# Reading an antibody interface with a bacterial cupin

Our target is a cupin from Pseudomonadota, and the sequence we have may be a single domain of the protein. The site spans several strands, together with neighboring loops and a hydrophobic helical patch.

Target sequence: MSKSLASKSFTNPDVLKEPDKTHSASVDLGVATATKLVLQPGWKWSECVKPLVGGHSCQAAHVGVVIQGSMTVAHDDGSEITVHAGDAYTFAPGHDGWVNGDIEFIGYEVTVSAKNFGAWSTANT

Starting antibody Fv: VH: QVQLVQSGAEVKKPGASVKVSCKASGYTFTKYHINWMRQAPGQGLEWMGWISPKNGSTKYADKFQGRVTFTLDTSISTAYMELSRLRSDDTAVYYCARTGDSGVELAYWGQGTLVTVSS VL: DVVMTQSPLSLPVTLGQPASISCRSSQSLIDIFGATTLHWYLQKPGQSPQLLIYKLSNRASGVPDRFSGSGSGTDFTLKISRVEAEDVGVYYCMQDLNLSATFGQGTKLEIK

Numbering runs sequentially along each chain. Antibody residues are labeled heavy or light, and all others belong to the target. The structures are models, and every verdict on binding is predicted from them, not measured.

At the start, the heavy chain gathers around Asn12, Pro13 and Asp14, while heavy Lys59 forms a salt bridge with Asp28. The light chain supplies mostly nonpolar contacts through CDR-L1 and CDR-L3. We compare each variant with the best design so far, which we call the reference.

## Heavy S52N

We begin in CDR-H2, where heavy Ser52 has no lasting contact with the target. Changing it to asparagine is expected to help, and this variant becomes the reference.

Heavy Asn52 hydrogen bonds to the backbone of Asp14. Elsewhere, heavy Asn55 gains a hydrogen bond to Asn12, and light Ile32 meets Glu109. The longer amide probably spans a gap that serine cannot.

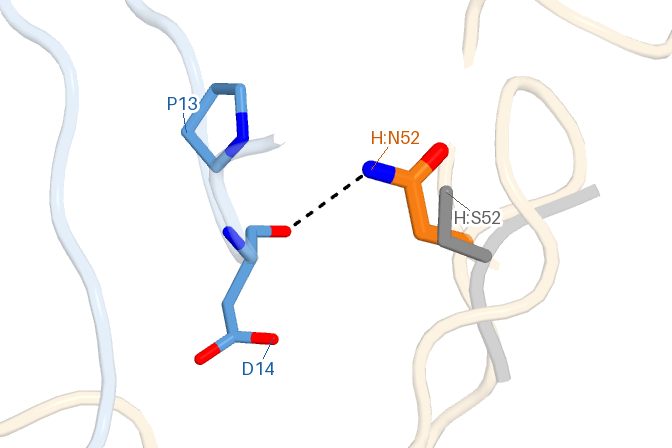
Heavy S52N beside target Pro13 and Asp14, with the old side chain in gray, the new one in orange and target residues in blue. The close-ups each come from a single predicted structure, whose polar contacts are dashed; the text follows the consensus of the predictions, so the two can differ.

## Heavy S57T, S102D and V104N

Heavy Ser57 hydrogen bonds to Asp14. In CDR-H3, heavy Ser102 only grazes Lys17, and heavy Val104 has no regular partner. Together, the three changes are expected to help, so we carry them all forward.

Heavy Thr57 keeps the bond to Asp14, heavy Asp102 brushes Lys17 and Leu52, and heavy Asn104 hydrogen bonds to Lys17. That new bond is a plausible explanation, but we cannot separate the contributions.

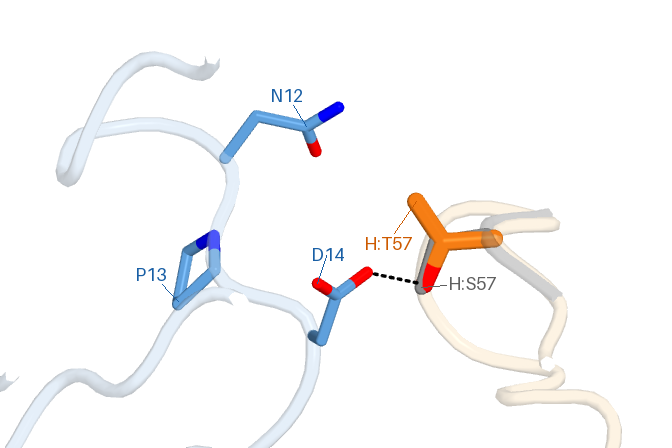
Heavy S57T with target Asn12, Pro13 and Asp14.

## Heavy T57S

Now heavy Thr57, bonded to Asp14, goes back to serine. This is expected to make little difference, and the reference keeps threonine.

Serine forms the same hydrogen bond, which suggests that the shared hydroxyl matters more than threonine's methyl group.

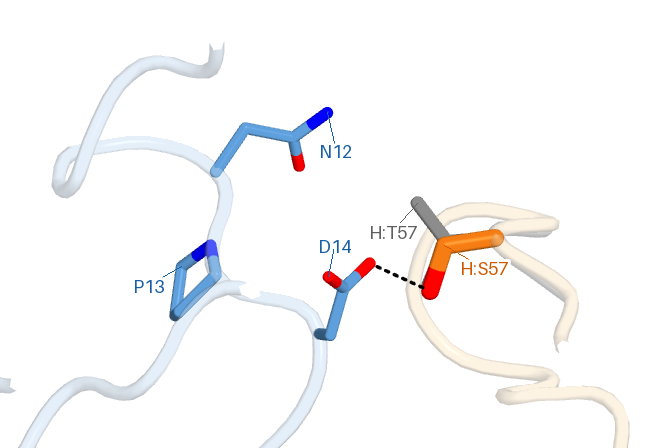
Heavy T57S with target Asn12, Pro13 and Asp14.

## Light D31S, I32F and L99I

Let's turn to the light chain. Light Asp31 skims Ala60, light Ile32 rests on Thr35, and light Leu99 lies against Val15, Asp28 and Thr33. The combined changes are expected to hurt badly, and we keep none.

Light Ser31 still skims Ala60. Light Phe32 reaches Leu37, His62 and Glu109 as well as Thr35, while light Ile99 loses Thr33. A broader footprint at one position does not ensure a better design, though we cannot say which change is responsible.

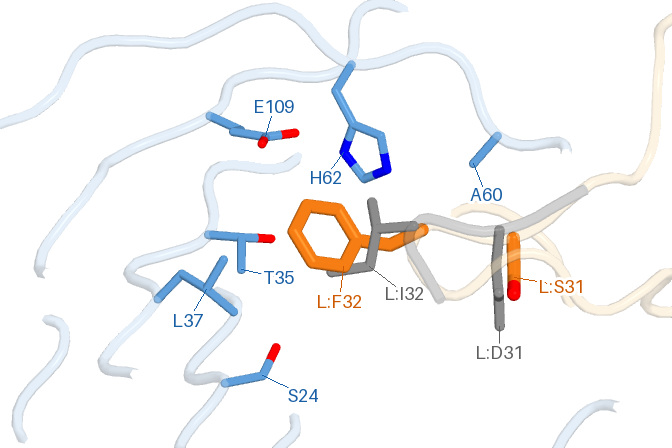
Light I32F and D31S with target residues including Thr35, Leu37, Ala60, His62 and Glu109.

## Heavy H33D

In CDR-H1, heavy His33 hydrogen bonds to the backbone of Asp14. An aspartate here is expected to hurt a great deal, so histidine stays.

Heavy Asp33 hardly reaches Asp14, although light Phe33 picks up Thr22. The likely cost is twofold: the hydrogen bond disappears, and a negative charge arrives near an acidic target residue.

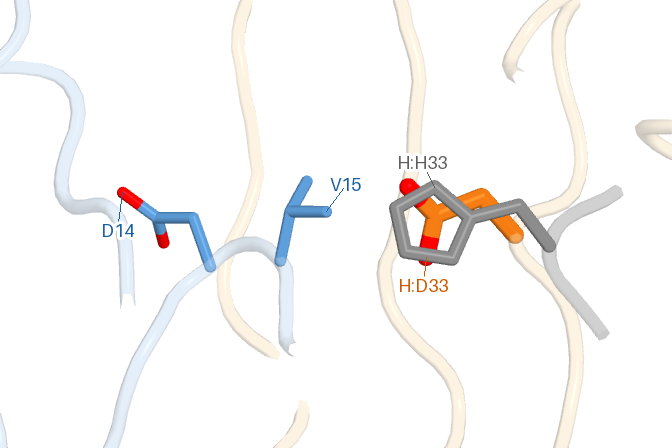
Heavy H33D with target Asp14 and Val15.

## Light L99F

Light Leu99, in CDR-L3, sits against Val15, Asp28 and Thr33. What happens with phenylalanine? It is expected to hurt, and the reference stands.

The ring keeps those neighbors and adds Asp14, Ser26 and Val27, while light Phe33 gains Thr22. However, heavy Lys59 no longer packs against Asp28. Perhaps the ring crowds a surface that leucine already fills well.

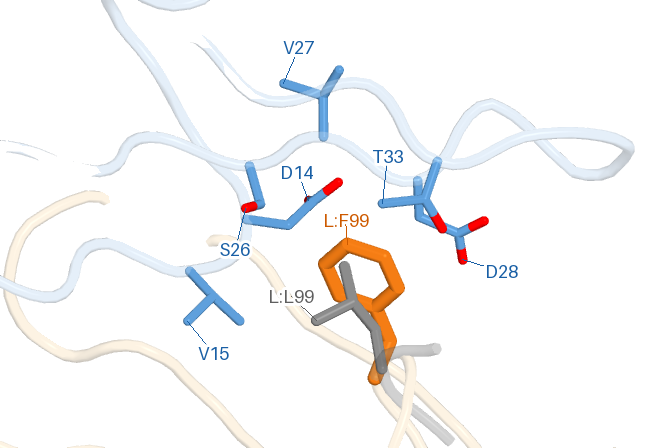
Light L99F with target Asp14, Val15, Ser26, Val27, Asp28 and Thr33.

## Heavy T57K

Here lysine replaces heavy Thr57, a hydrogen-bond partner of Asp14. The change is expected to hurt, and we leave it behind.

Despite their opposite charges, heavy Lys57 forms no salt bridge with Asp14. It lies against Asn12 instead, and heavy Asn55 loses its own packing there. A short hydroxyl side chain seems to fit this spot better than a long, flexible one.

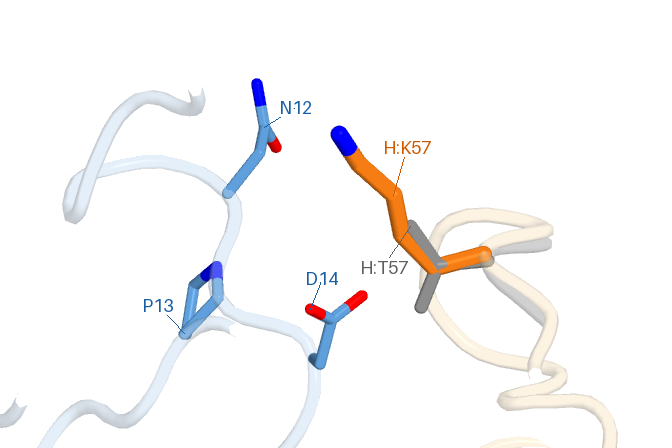
Heavy T57K with target Asn12, Pro13 and Asp14.

## Heavy T57R and N104Y, light F33I

Heavy Thr57 bonds to Asp14, and heavy Asn104 to Lys17. Light Phe33 nestles among Lys17, Pro19, Ser24 and Val49, with its backbone hydrogen bonded to Trp45. Changing all three is expected to hurt, so the reference holds.

Heavy Arg57 makes a salt bridge with Asp14, leans on Asn12 and bonds to its backbone, but also approaches the positive Lys8. Heavy Tyr104 contacts Lys17 without the hydrogen bond. Light Ile33 keeps Pro19, Val49 and Trp45 but gives up Lys17 and Ser24. Other contacts shift too, including lost packing between heavy Lys59 and Asp28. Any of these costs might outweigh the new salt bridge.

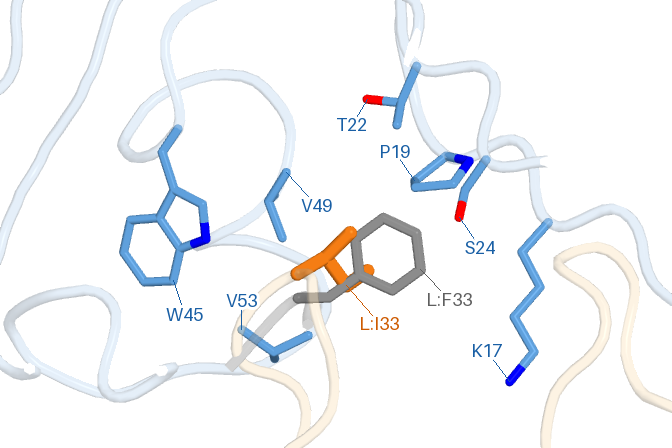
Light F33I with target residues including Lys17, Pro19, Ser24, Trp45 and Val49.

## Light A35L

Light Ala35, in CDR-L1, touches Val53 on the helical patch. Enlarging it to leucine is expected to hurt, and we retain alanine.

Leucine contacts the same valine and nothing new. Space may be tight, although the contacts alone do not explain the result.

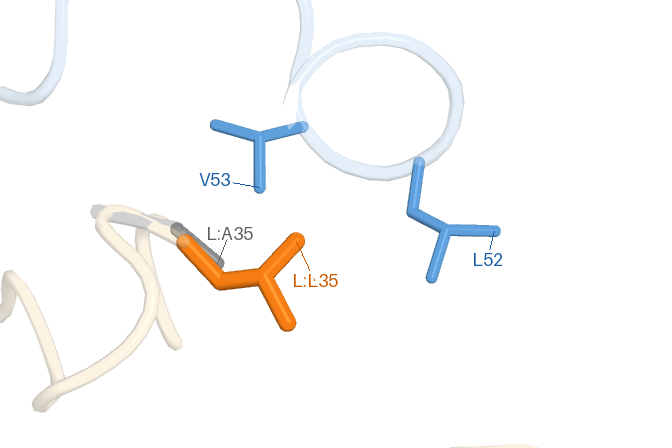
Light A35L with target Leu52 and Val53.

## Heavy D102F

Back in CDR-H3, heavy Asp102 makes only glancing contact with Lys17 and Leu52. Phenylalanine in its place is expected to help, giving us a new reference.

The ring settles against Pro19 and Leu52, and the residue's backbone hydrogen bonds to Lys17. Heavy His33 also gains Val15, and heavy Asn52 adds a bond to the backbone of Pro13. Proline and leucine offer a nonpolar surface, which probably suits an aromatic ring better than a carboxylate.

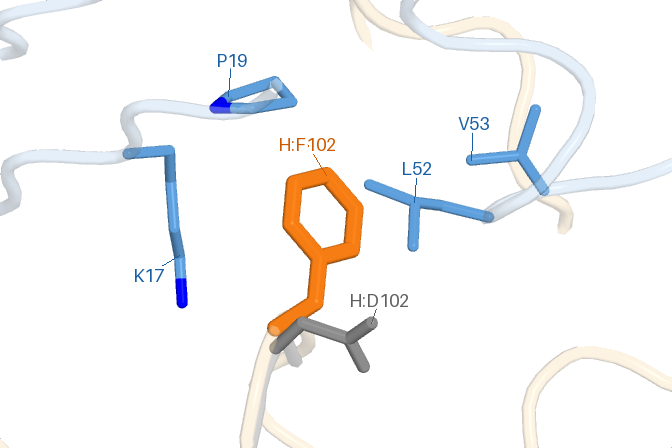
Heavy D102F with target Lys17, Pro19, Leu52 and Val53.

## Light L99I

This variant makes just one change, putting isoleucine where light Leu99 meets Val15, Asp28 and Thr33. It is expected neither to help nor to hurt, so leucine remains.

Isoleucine keeps the same partners, as we might anticipate from its similar size and chemistry. This hints that the earlier trio containing light L99I suffers from light D31S, light I32F or the combination.

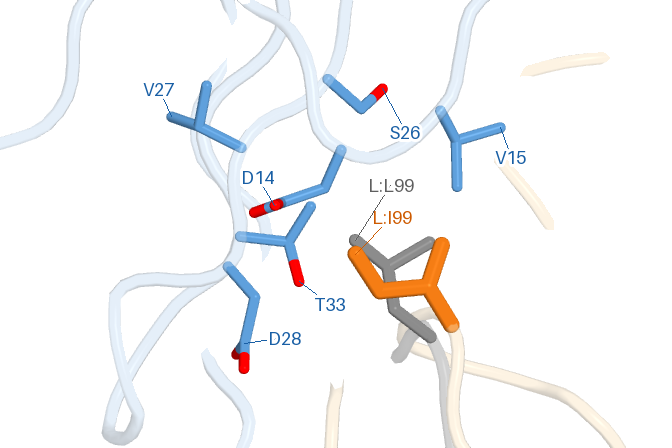
Light L99I with target residues including Val15, Asp28 and Thr33.

## Heavy T57S and F102D, light I32M

Heavy Thr57 bonds to Asp14, heavy Phe102 covers Pro19 and Leu52 while its backbone bonds to Lys17, and light Ile32 contacts Thr35. This set of changes is expected to hurt and is not kept.

Heavy Ser57 holds on to Asp14, and light Met32 adds Leu37 and a bond from its backbone to His62. Heavy Asp102, however, merely grazes Lys17 and Leu52. The bonds from heavy Gly103 to Lys17 and from heavy Asn52 to Pro13 also vanish. Given the single changes we have seen, losing the ring is the likeliest cause, while methionine's own effect remains unknown.

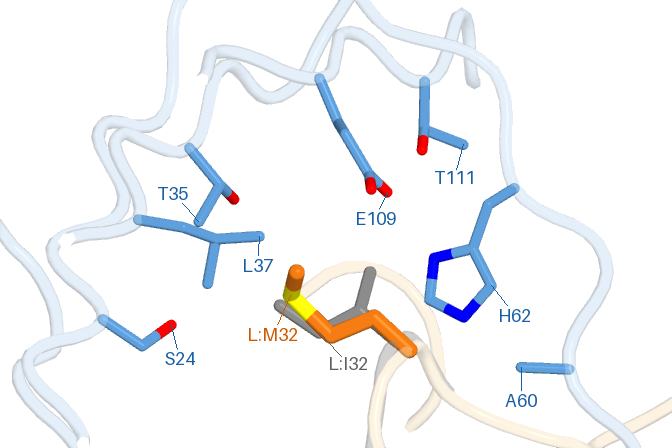
Light I32M with target residues including Thr35, Leu37 and His62.

## Light I32Q, G34Q and L99F

Light Ile32 rests on Thr35, and light Leu99 on Val15, Asp28 and Thr33. Light Gly34 lies just within reach of Val53, Cys58, Gln59 and Ala60. Replacing the three is expected to hurt severely, and the reference is unchanged.

The model cannot place this variant reliably, so we have no new contacts to interpret. Light L99F is unfavorable by itself, but we cannot divide the larger loss among these changes.

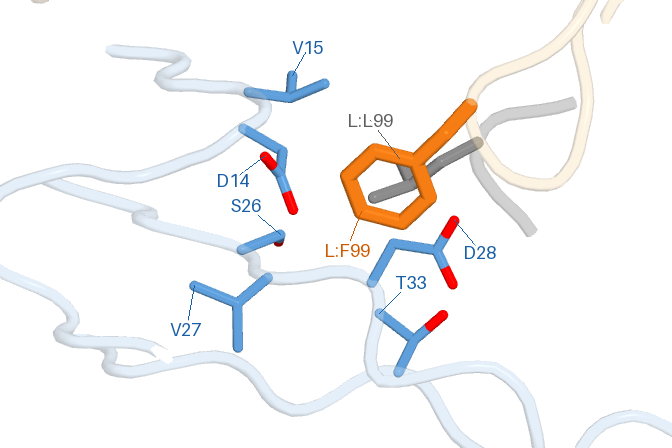
Light L99F with target residues including Val15, Asp28 and Thr33.

## Light A35I

We return to light Ala35 and its contact with Val53, this time with isoleucine. The change is expected to hurt, so alanine stays.

Isoleucine still meets only Val53. Across the interface, heavy Asn52 loses its bond to Pro13, and heavy Phe102 trades its backbone bond to Lys17 for packing. With leucine and isoleucine both unfavorable, extra bulk here may nudge the antibody out of position.

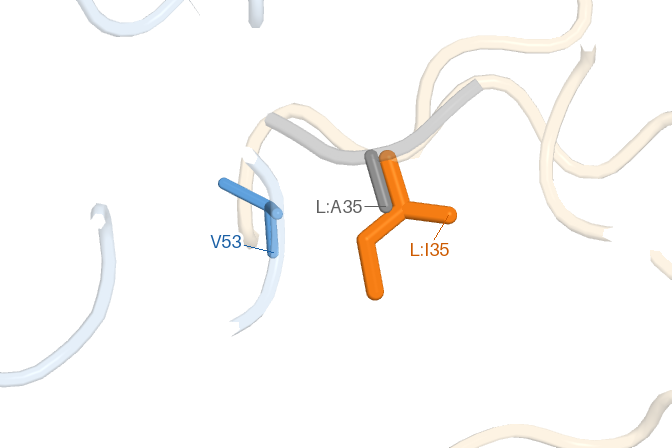
Light A35I with target Val53.

## Heavy N55D

In CDR-H2, heavy Asn55 lies against Asn12 and hydrogen bonds both to it and to the backbone of Pro13. Aspartate has nearly the same shape. The swap is expected to hurt greatly, and we keep asparagine.

Heavy Asp55 scarcely contacts either partner. Heavy Asn52 and heavy Thr57 lose their bonds to Asp14, and heavy His33 loses Val15, though heavy Phe102 gains packing with Lys17. The carboxylate cannot donate a hydrogen bond, and its charge may repel Asp14, unsettling the surrounding network.

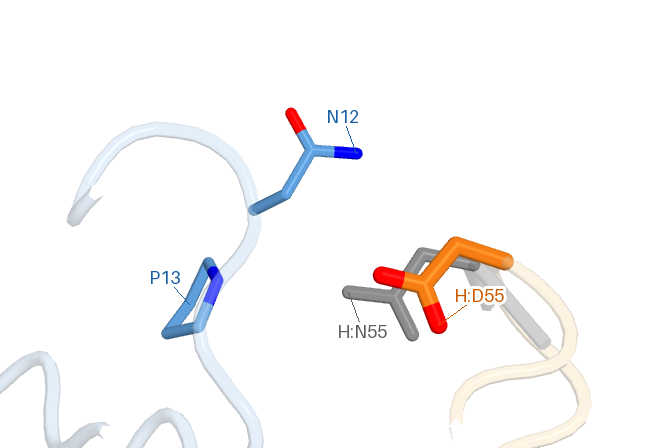
Heavy N55D with target Asn12 and Pro13.

## Light G34V

Light Gly34 makes faint contact with Val53, Cys58, Gln59 and Ala60. Valine at this position is expected to hurt sharply, so glycine remains.

No trustworthy bound arrangement emerges, just as with the variant containing light G34Q. There may be no room for a side chain, or CDR-L1 may need a backbone shape that glycine adopts most easily.

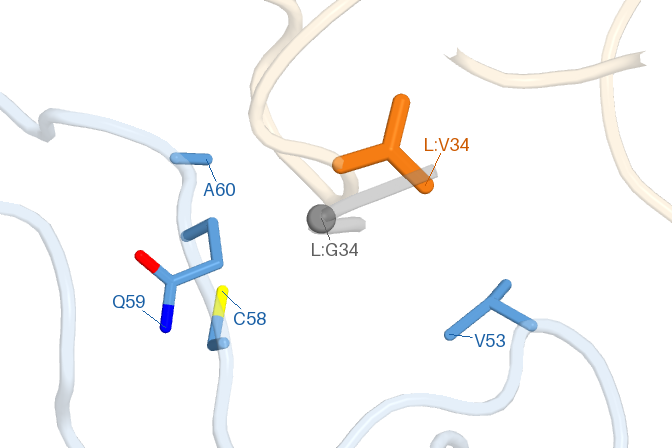
Light G34V with target Val53, Cys58, Gln59 and Ala60.

## Light D31Y

In the same loop, tyrosine replaces light Asp31, which only brushes Ala60. This is expected to hurt substantially, and the reference keeps aspartate.

Tyrosine grazes Ser26 and Ala60, the backbone of light Ile32 gains a bond to His62, and light Phe33 gains Thr22. These contacts do not explain the loss. Since the variant containing light D31S also fares badly, aspartate may support the loop's shape.

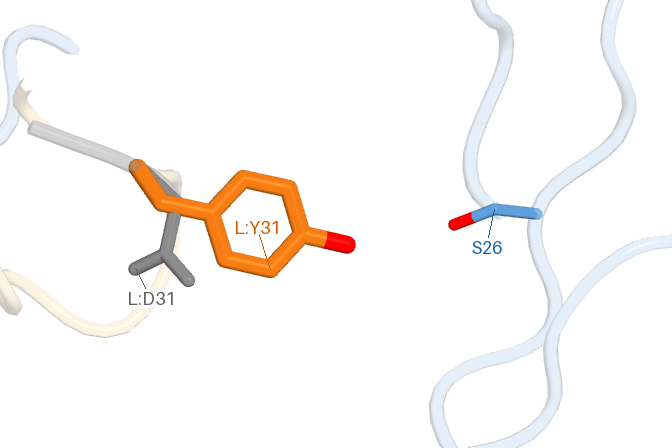
Light D31Y with target Ser26.

## Heavy S52N, S57T, S102F and V104N together

The best design overall is the reference established by heavy D102F. It carries four heavy-chain changes, leaves the light chain as it starts, and is predicted to bind far better than the starting design, with a confidently modeled interface.

Final design: VH: QVQLVQSGAEVKKPGASVKVSCKASGYTFTKYHINWMRQAPGQGLEWMGWINPKNGTTKYADKFQGRVTFTLDTSISTAYMELSRLRSDDTAVYYCARTGDFGNELAYWGQGTLVTVSS VL: DVVMTQSPLSLPVTLGQPASISCRSSQSLIDIFGATTLHWYLQKPGQSPQLLIYKLSNRASGVPDRFSGSGSGTDFTLKISRVEAEDVGVYYCMQDLNLSATFGQGTKLEIK

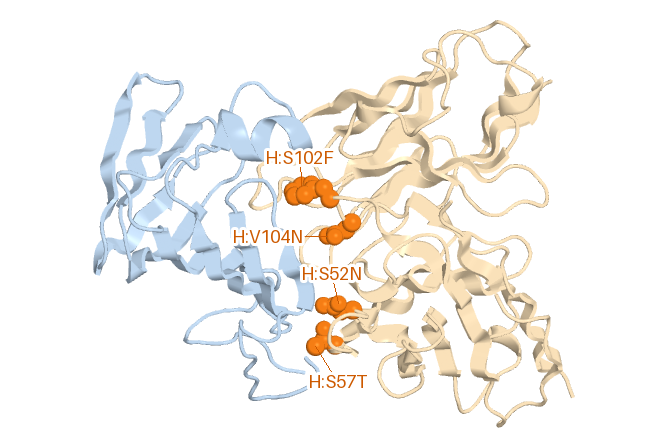
The whole final complex, with the target in pale blue, the antibody in pale orange and side chains that differ from the start as orange spheres.

So what does this target want? Along Asn12, Pro13 and Asp14, the predictions favor a network of hydrogen-bond donors: heavy His33, heavy Asn52, heavy Asn55, and threonine or serine at heavy position 57. Heavy Trp50 rests on Asp14 and heavy Lys59 pairs with Asp28, though no variant tests either.

Around Lys17, Pro19 and the helical patch, they favor an aromatic ring at heavy position 102. Heavy Asn104 adds a hydrogen bond and light Phe33 a second ring, although neither is tested alone. Over Val15 and Thr33, a medium aliphatic side chain, leucine or isoleucine, suits light position 99. CDR-L1 fares best with light Asp31, light Gly34 and light Ala35 left in place.

The predictions argue against aspartate at heavy positions 33 and 55, lysine at heavy position 57, and added bulk at light positions 31, 34, 35 and 99. They also favor caution with residues that hardly touch the target, because some of these are among the costliest to replace.